The excisionase family protein from Synechococcus sp. CBW1108 presented a chemically mixed site: a largely helical surface where nonpolar side chains lay among glutamates, arginines and small hydroxyl groups. A binder to such a surface has to cover nonpolar atoms without leaving polar ones stripped of water and unpaired.

Target sequence: MRIPTLTPLNPKWVAQRAAADQLGISERTLLRWRTAGFLKLGVHYRRKFPAPNSPLLYQLELCERAMIQACARDARTLELVGA

Starting nanobody (VHH) sequence: EVQLQASGGGLVQAGGSLRLSCAASGRIHGIILDAWFRQAPGKEREFVTAILLKSGRQSYTDSVKGRFTISRDNAKNTVYLEMNSLKPEDTAVYYCATFDDGDGLLGGSAKIIFYWGQGTQVTVSS

The two are predicted to dock like this:
């Protein structure tokens, strides 16, 4: 039985600096989102090479969807952070 | 801080159209996306639509797809919601919100910072 791969066919896998720039966030924010588990290995990013210290590549469309989904999920709690 | 001013609401007959605006001012440089939410009487506030500032990618809740359009004028720091084919179930107070990635704040919190505008009433009569 094959395990299905959910990797999109979209060729927009980009390196960290380009990902941060195109998402409109800092590289520090990208790191924070990875470390917090908001962006997930094998979904939003992957290793460029099969090595432990490989540079990372990001799937832009899936990262953007995650940003929007977080916005939608937090609608009921927005008052706690308001200006 | 960011201040948001939403406007453009009103009373309209079913099938009609309205255009809402939300102008942002103050400390706007960390904004990463804008969104519209709405709250009908007796219901929880719900997500309607969002737009990412950099890419322009848009998302819509299912009930408004094909009828509502979000757009942004980056020069004016203003987000719009164009509402067509309005239905009585669209009656609600509409709120704009803006989202900051928190990078300009010390401490490095993982929280996304949200700023809210005052709502604008949309009433759709049958």
């Amino acid at each position: 039985m094959r395990i299905p791969t959910l990797t999109p066919l979209n060729p927009k896998w980009v390196a960290q600096r380009a990902a941060a720039d195109q998402l409109g966030i800092s590289e520090r924010t990208l790191l924070r989102w990875r470390t917090a588990g908001f962006l997930k290995l094998g979904v939003h990013y992957r290793r460029k090479f099969p090595a432990p210290n490989s540079p990372l590549l990001y799937q832009l469309e899936l990262c953007e969807r995650a940003m929007i989904q977080a916005c939608a999920r937090d609608a009921r709690t927005l008052e706690l952070v308001g200006a | 801080e960011v201040q948001l001013q939403a406007s453009g609401g009103g009373l309209v007959q079913a099938g009609g159209s309205l255009r809402l605006s939300c102008a942002a001012s103050g400390r706007i440089h960390g904004i990463i996306l804008d969104a519209w939410f709405r709250q009908a009487p007796g219901k929880e506030r719900e997500f309607v639509t969002a737009i990412l500032l950099k890419s322009g990618r848009q998302s819509y809740t299912d009930s408004v797809k094909g009828r509502f359009t979000i757009s942004r004028d980056n020069a004016k720091n203003t987000v719009y919601l164009e509402m067509n084919s309005l239905k009585p179930e669209d009656t609600a107070v509409y709120y704009c919100a803006t989202f900051d990635d928190g990078d300009g704040l010390l401490g490095g919190s993982a929280k996304i910072i949200f700023y809210w505008g005052q709502g604008t009433q949309v009433t759709v009569s049958s």

All structures here were modeled, so every effect on binding is a prediction rather than a measurement. Residues are numbered sequentially along each chain, not by an antibody scheme. Mutations were always in the binder, and each round was compared with the current lead, initially the starting design.

## Round 1: L52R

L52R, in CDR2, greatly reduced predicted binding. The leucine had rested against target E64, M67 and I68, whereas the arginine variant could not be placed reliably. A nearby glutamate might seem to invite arginine, but a long, charged side chain probably fitted this partly nonpolar spot poorly.

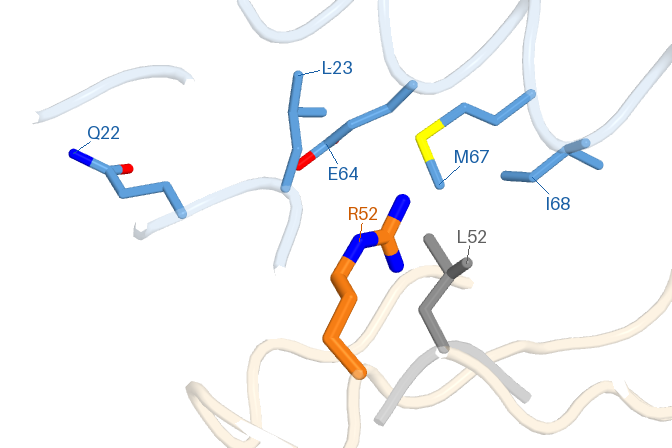
L52R near target E64, M67 and I68, with the old side chain gray, the new one orange and target residues blue. Only one of the repeated predictions is pictured each time, with dashes for its possible hydrogen bonds; a bond that most other predictions lack is treated as absent in the text.

## Round 2: S59F

S59F, in CDR2, was predicted to be neutral. Phenylalanine touched target I68, as serine had, while neighboring contacts disappeared, including the hydrogen bond from binder S55 to target E64. Those losses may have offset the added nonpolar surface, and serine stayed.

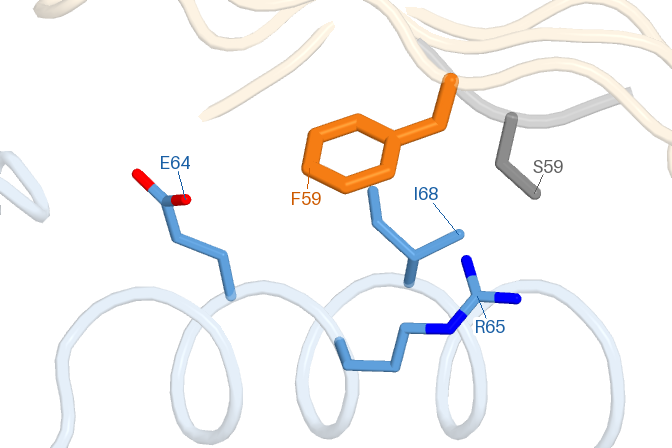
S59F beside target E64, R65 and I68.

## Round 3: S109W

With S109W, in CDR3, predicted binding was essentially unchanged. Serine had only grazed target R32, while tryptophan lay against target W33, F38 and A70. The contacts did not explain why this extra packing brought no gain, and the mutation was not kept.

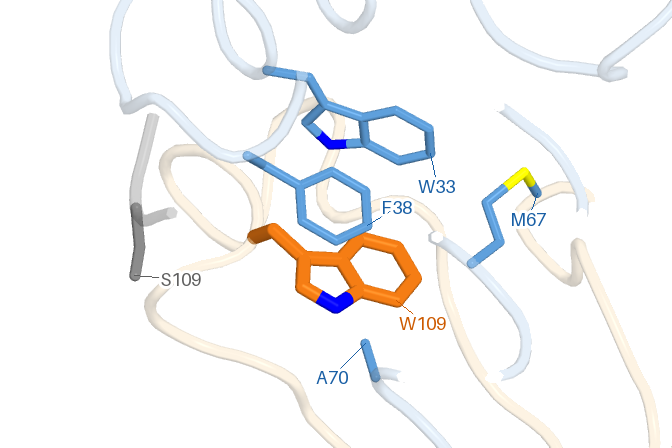
S109W near target W33, F38 and A70, with the old binder laid onto the new pose.

## Round 4: L33Y

Predicted affinity fell with L33Y, in CDR1. Both side chains contacted target C71, but the binder shifted and its D101 lost a backbone hydrogen bond to target R32. Accommodating the larger ring may have disturbed CDR3.

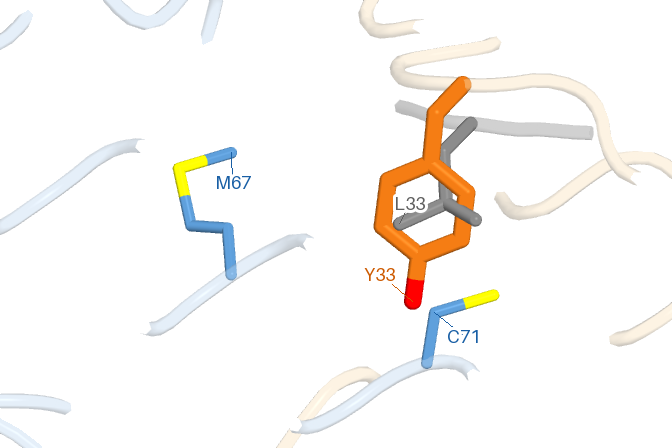
L33Y beside target M67 and C71.

## Round 5: R57S

R57S, in CDR2, was expected to hurt binding. Arginine had formed salt bridges with target E61 and E64 and leaned on I68. Serine offered only a hydrogen bond to E64. In this design, that seemed a poor exchange, even with a new bond from binder D103 to target T29.

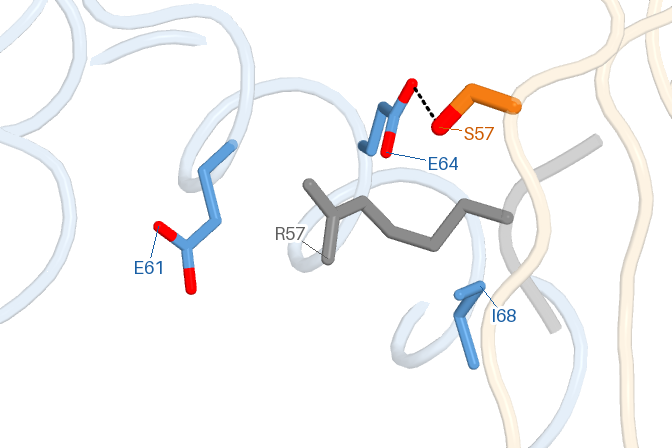
R57S near target E61, E64 and I68.

## Round 6: G30F, D103G, F114I

Combining G30F in CDR1 with D103G and F114I in CDR3 greatly improved predicted binding. Position 30 made no lasting target contact before or after. Glycine at 103 gave up salt bridges to target R28 and R32 and a hydrogen bond to S26, while position 114 moved from target L78 to A75 and E79.

As the binder shifted, its F99 reached target A75 and its D101 gained hydrogen bonds to target S26, although some CDR1 packing and a backbone bond to target R32 were lost. Flexible glycine may have let CDR3 settle better, but no single mutation could be credited. All three were carried forward in the current lead.

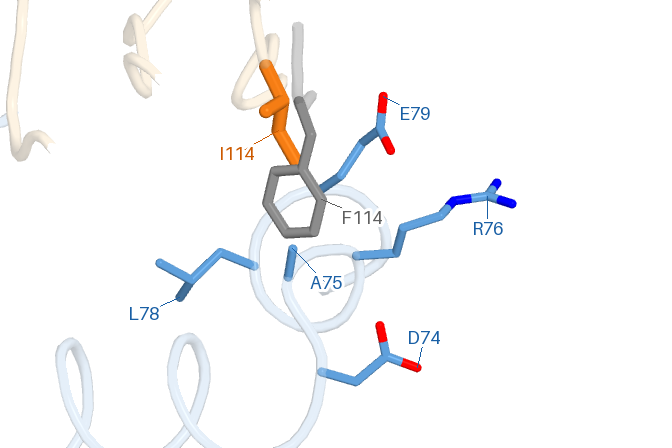
F114I near target A75, L78 and E79.

## Round 7: I112L

I112L, in CDR3, was predicted to be deleterious. Leucine preserved the packing against target W33 and L78 and added a backbone hydrogen bond to L78. However, the binder moved, and its G108 and A110 lost backbone bonds to target R28 and R32. Even relocating a side-chain branch was apparently enough to disturb the loop.

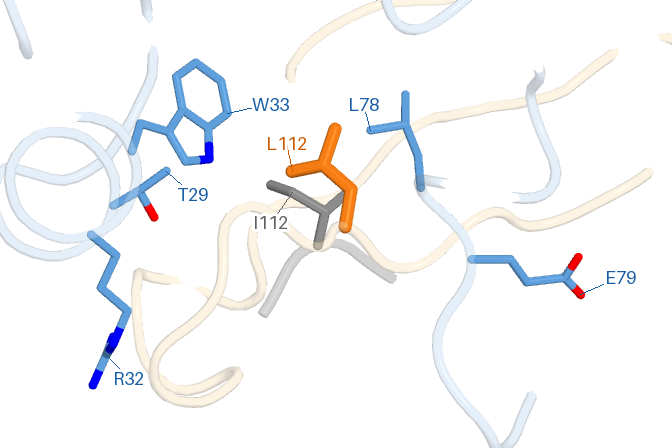
I112L among target R32, W33 and L78.

## Round 8: L33M, D101Y, G103Q

Predicted affinity fell sharply with L33M in CDR1 plus D101Y and G103Q in CDR3. Methionine gained packing against target M67, I68 and C71, and glutamine found no stable partner. Tyrosine lay against target I25 and T29 but lacked aspartate's hydrogen bonds to S26 and T29. Losing that polar network was a plausible cause, though not one tested alone.

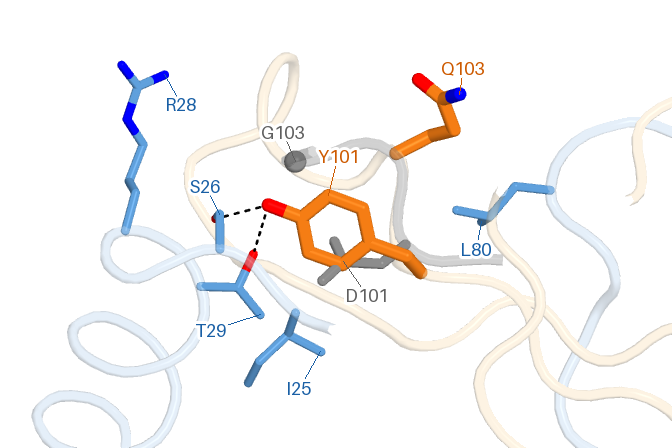
D101Y and G103Q near target I25, S26, R28 and T29.

## Round 9: A35R

A35R, in CDR1, was predicted to be highly damaging. Alanine had scarcely reached target C71; arginine pressed against it and hydrogen-bonded to its backbone. The binder shifted, and its F37 and F99 both lost target A75, suggesting too little room for so large a residue.

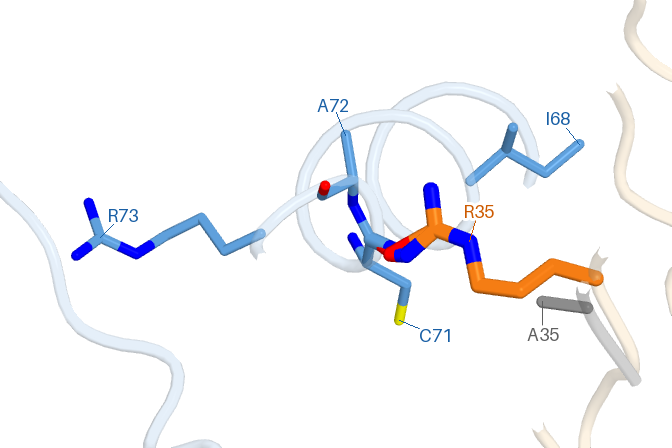
A35R beside target I68, C71 and A72.

## Round 10: L52A, K54R, R57Y

Together, the CDR2 mutations L52A, K54R and R57Y strongly reduced predicted binding. Alanine barely reached target E64 and I68, which leucine had covered. Arginine at 54 hydrogen-bonded to the backbone of target D21, while tyrosine at 57 still lay along the helix but lost the E64 salt bridge. Weaker packing and lost charge pairing may both have contributed.

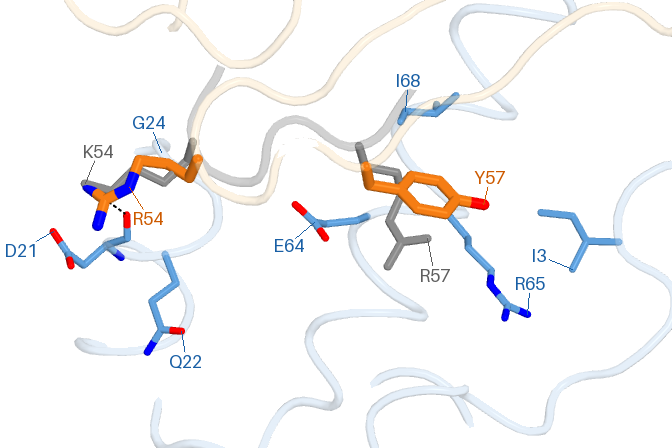
R57Y and K54R with target D21, Q22, E64, R65 and I68.

## Round 11: G103D, G108R, I114V

The CDR3 combination G103D, G108R and I114V was expected to hurt binding badly. Aspartate recovered its bonds to target S26 and R28, but position 108 lost its backbone hydrogen bond to R28, and valine contacted target L78 in place of A75 and E79. A restored salt bridge was evidently insufficient in this shifted arrangement.

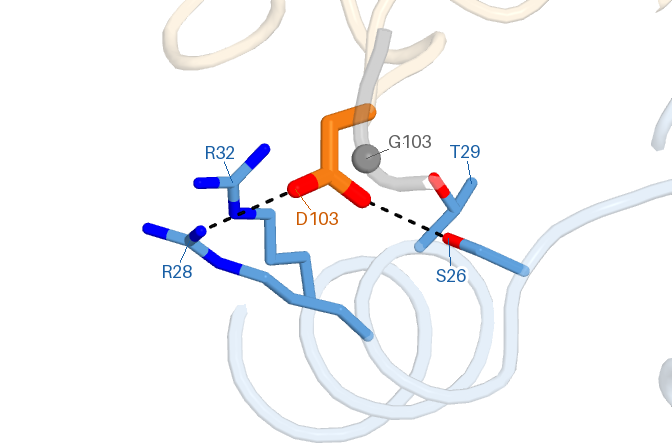
G103D near target S26, R28, T29 and R32.

## Round 12: G108R, A110G, K111P

With G108R, A110G and K111P, all in CDR3, predicted affinity fell steeply. Proline gained contacts with target W33 and F38, but positions 108 and 110 lost their backbone hydrogen bonds to target R28 and R32. Adding or removing glycine and proline changes which shapes a backbone can adopt, so the loop was probably remodeled unfavorably.

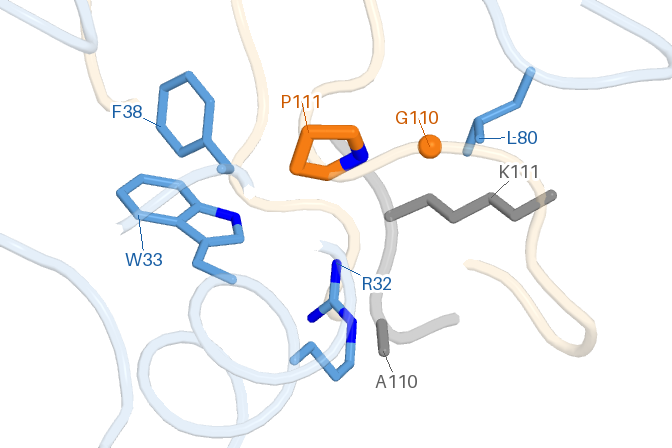
K111P and A110G near target R32, W33 and F38, with the old binder laid onto the new pose.

## Round 13: L52F

L52F was predicted to be strongly deleterious. The ring kept target E64 and I68 and added M67, but the binder shifted, separating its R57 from target I68, F99 from target A75 and I114 from target E79. Being nonpolar seemed insufficient here without leucine's size and shape.

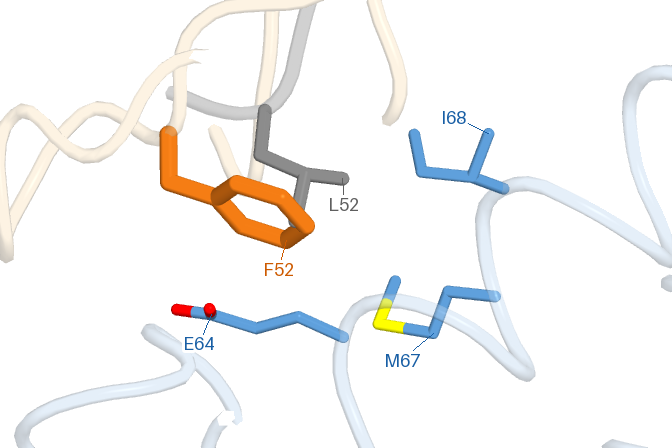
L52F against target E64, M67 and I68.

## Round 14: L52Y

Predicted binding was also much reduced by L52Y. Tyrosine hydrogen-bonded to target E64 and touched L23 and M67, but left I68 as the binder adopted a different pose. The new bond apparently could not compensate for the ring's bulk.

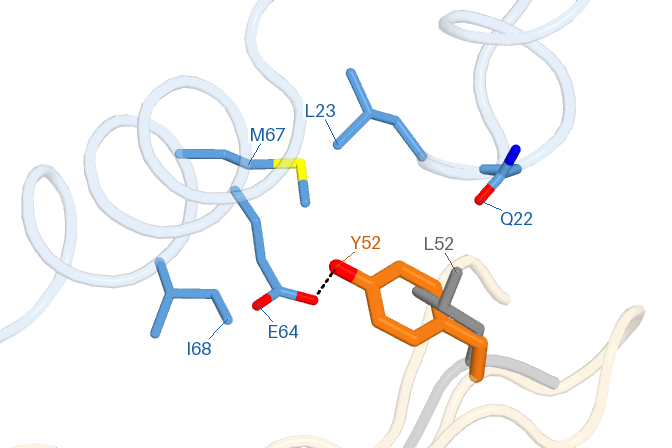
L52Y near target L23, E64, M67 and I68, with the old binder laid onto the new pose.

## Round 15: L52R, L105P, G108L

L52R, joined by L105P and G108L in CDR3, was predicted to be severely damaging. Previously, binder L52 had covered target E64 and I68, L105 had brushed target R28, and G108 had hydrogen-bonded to it. No dependable pose emerged for comparison, although round 1 suggested that L52R alone could have sufficed.

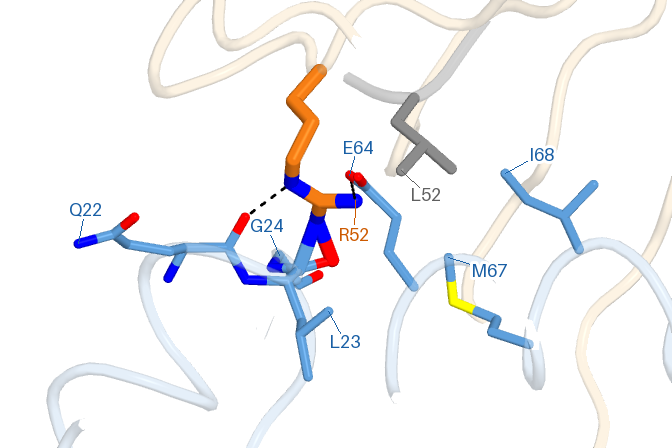
L52R with target Q22, L23, E64, M67 and I68.

## Round 16: L52K, S55R, I112Y

Predicted affinity fell heavily with L52K, S55R and I112Y. These replaced the binder's nonpolar partners for target I68, W33 and L78, along with a serine that had bonded to target E64. The complex was too uncertain to assign new contacts or single out a cause.

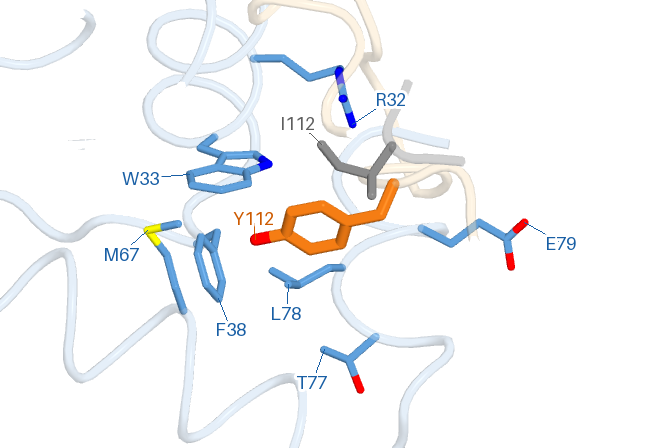
I112Y near target R32, W33 and L78, with the variant laid onto the earlier design's pose.

## Round 17: F99Y

F99Y, in CDR3, was predicted to be beneficial. The ring remained against target C71 and L78, while packing on target A75 gave way to a hydrogen bond with its backbone. Binder L33 regained target C71, and binder I114 lost target A75. The added hydroxyl probably satisfied a backbone polar group while preserving the ring's fit. This variant became the current lead.

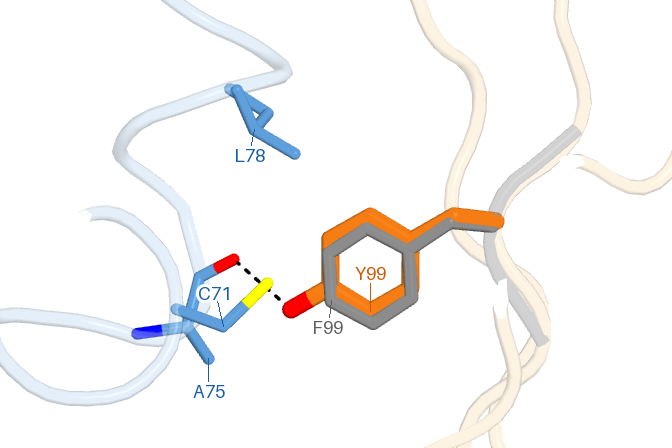
F99Y beside target C71, A75 and L78.

## Round 18: R57S

On this lead, R57S left predicted binding about unchanged and was not kept. Serine again hydrogen-bonded to target E64. Unlike in round 5, the arginine it replaced had a salt bridge to E64 but none to E61, and sat near the positive charge of target R65. It may therefore have had less to contribute.

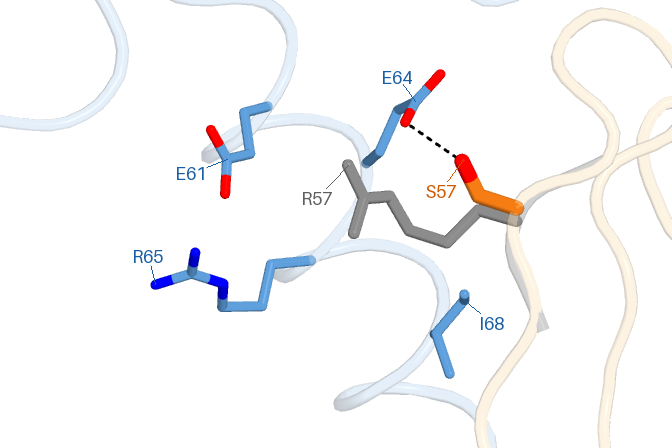
R57S near target E61, E64, R65 and I68.

## What the predictions favor

The best design came from round 17 and carried G30F, F99Y, D103G and F114I. Its interface was modeled with confidence, and its predicted binding was greatly improved over the start.

Final sequence: EVQLQASGGGLVQAGGSLRLSCAASGRIHFIILDAWFRQAPGKEREFVTAILLKSGRQSYTDSVKGRFTISRDNAKNTVYLEMNSLKPEDTAVYYCATYDDGGGLLGGSAKIIIYWGQGTQVTVSS

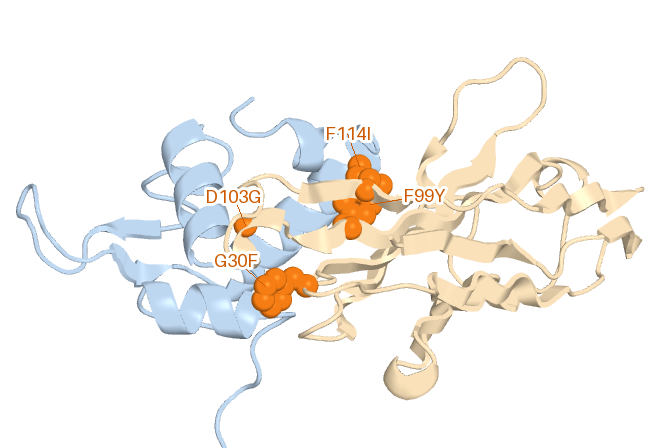
The final complex, with the target pale blue, the binder pale orange and side chains that differ from the start as orange spheres.

Against target E64 and I68, the predictions favored a medium-sized aliphatic residue, leucine, at binder position 52, with S55 supplying a hydrogen bond nearby. The value of binder R57 depended on its surroundings. Across target C71, A75 and L78, they favored tyrosine at 99, which combined ring packing with a bond to the backbone, alongside leucine at 33 and a small residue at 35. Framework F37, F47 and W116 added aromatic contacts.

Elsewhere in CDR3, the favored design paired D101 with target S26 and T29, made backbone bonds from G108 and A110 to target R28 and R32, and placed I112 against target W33 and L78. Binder F30, G103 and I114 were supported only as a set.

The predictions argued against aromatic or positively charged residues at 52, tyrosine at 33, arginine at 35, and changes that disturbed the CDR3 hydrogen bonds. A new local contact was seldom worth the loss of established ones elsewhere.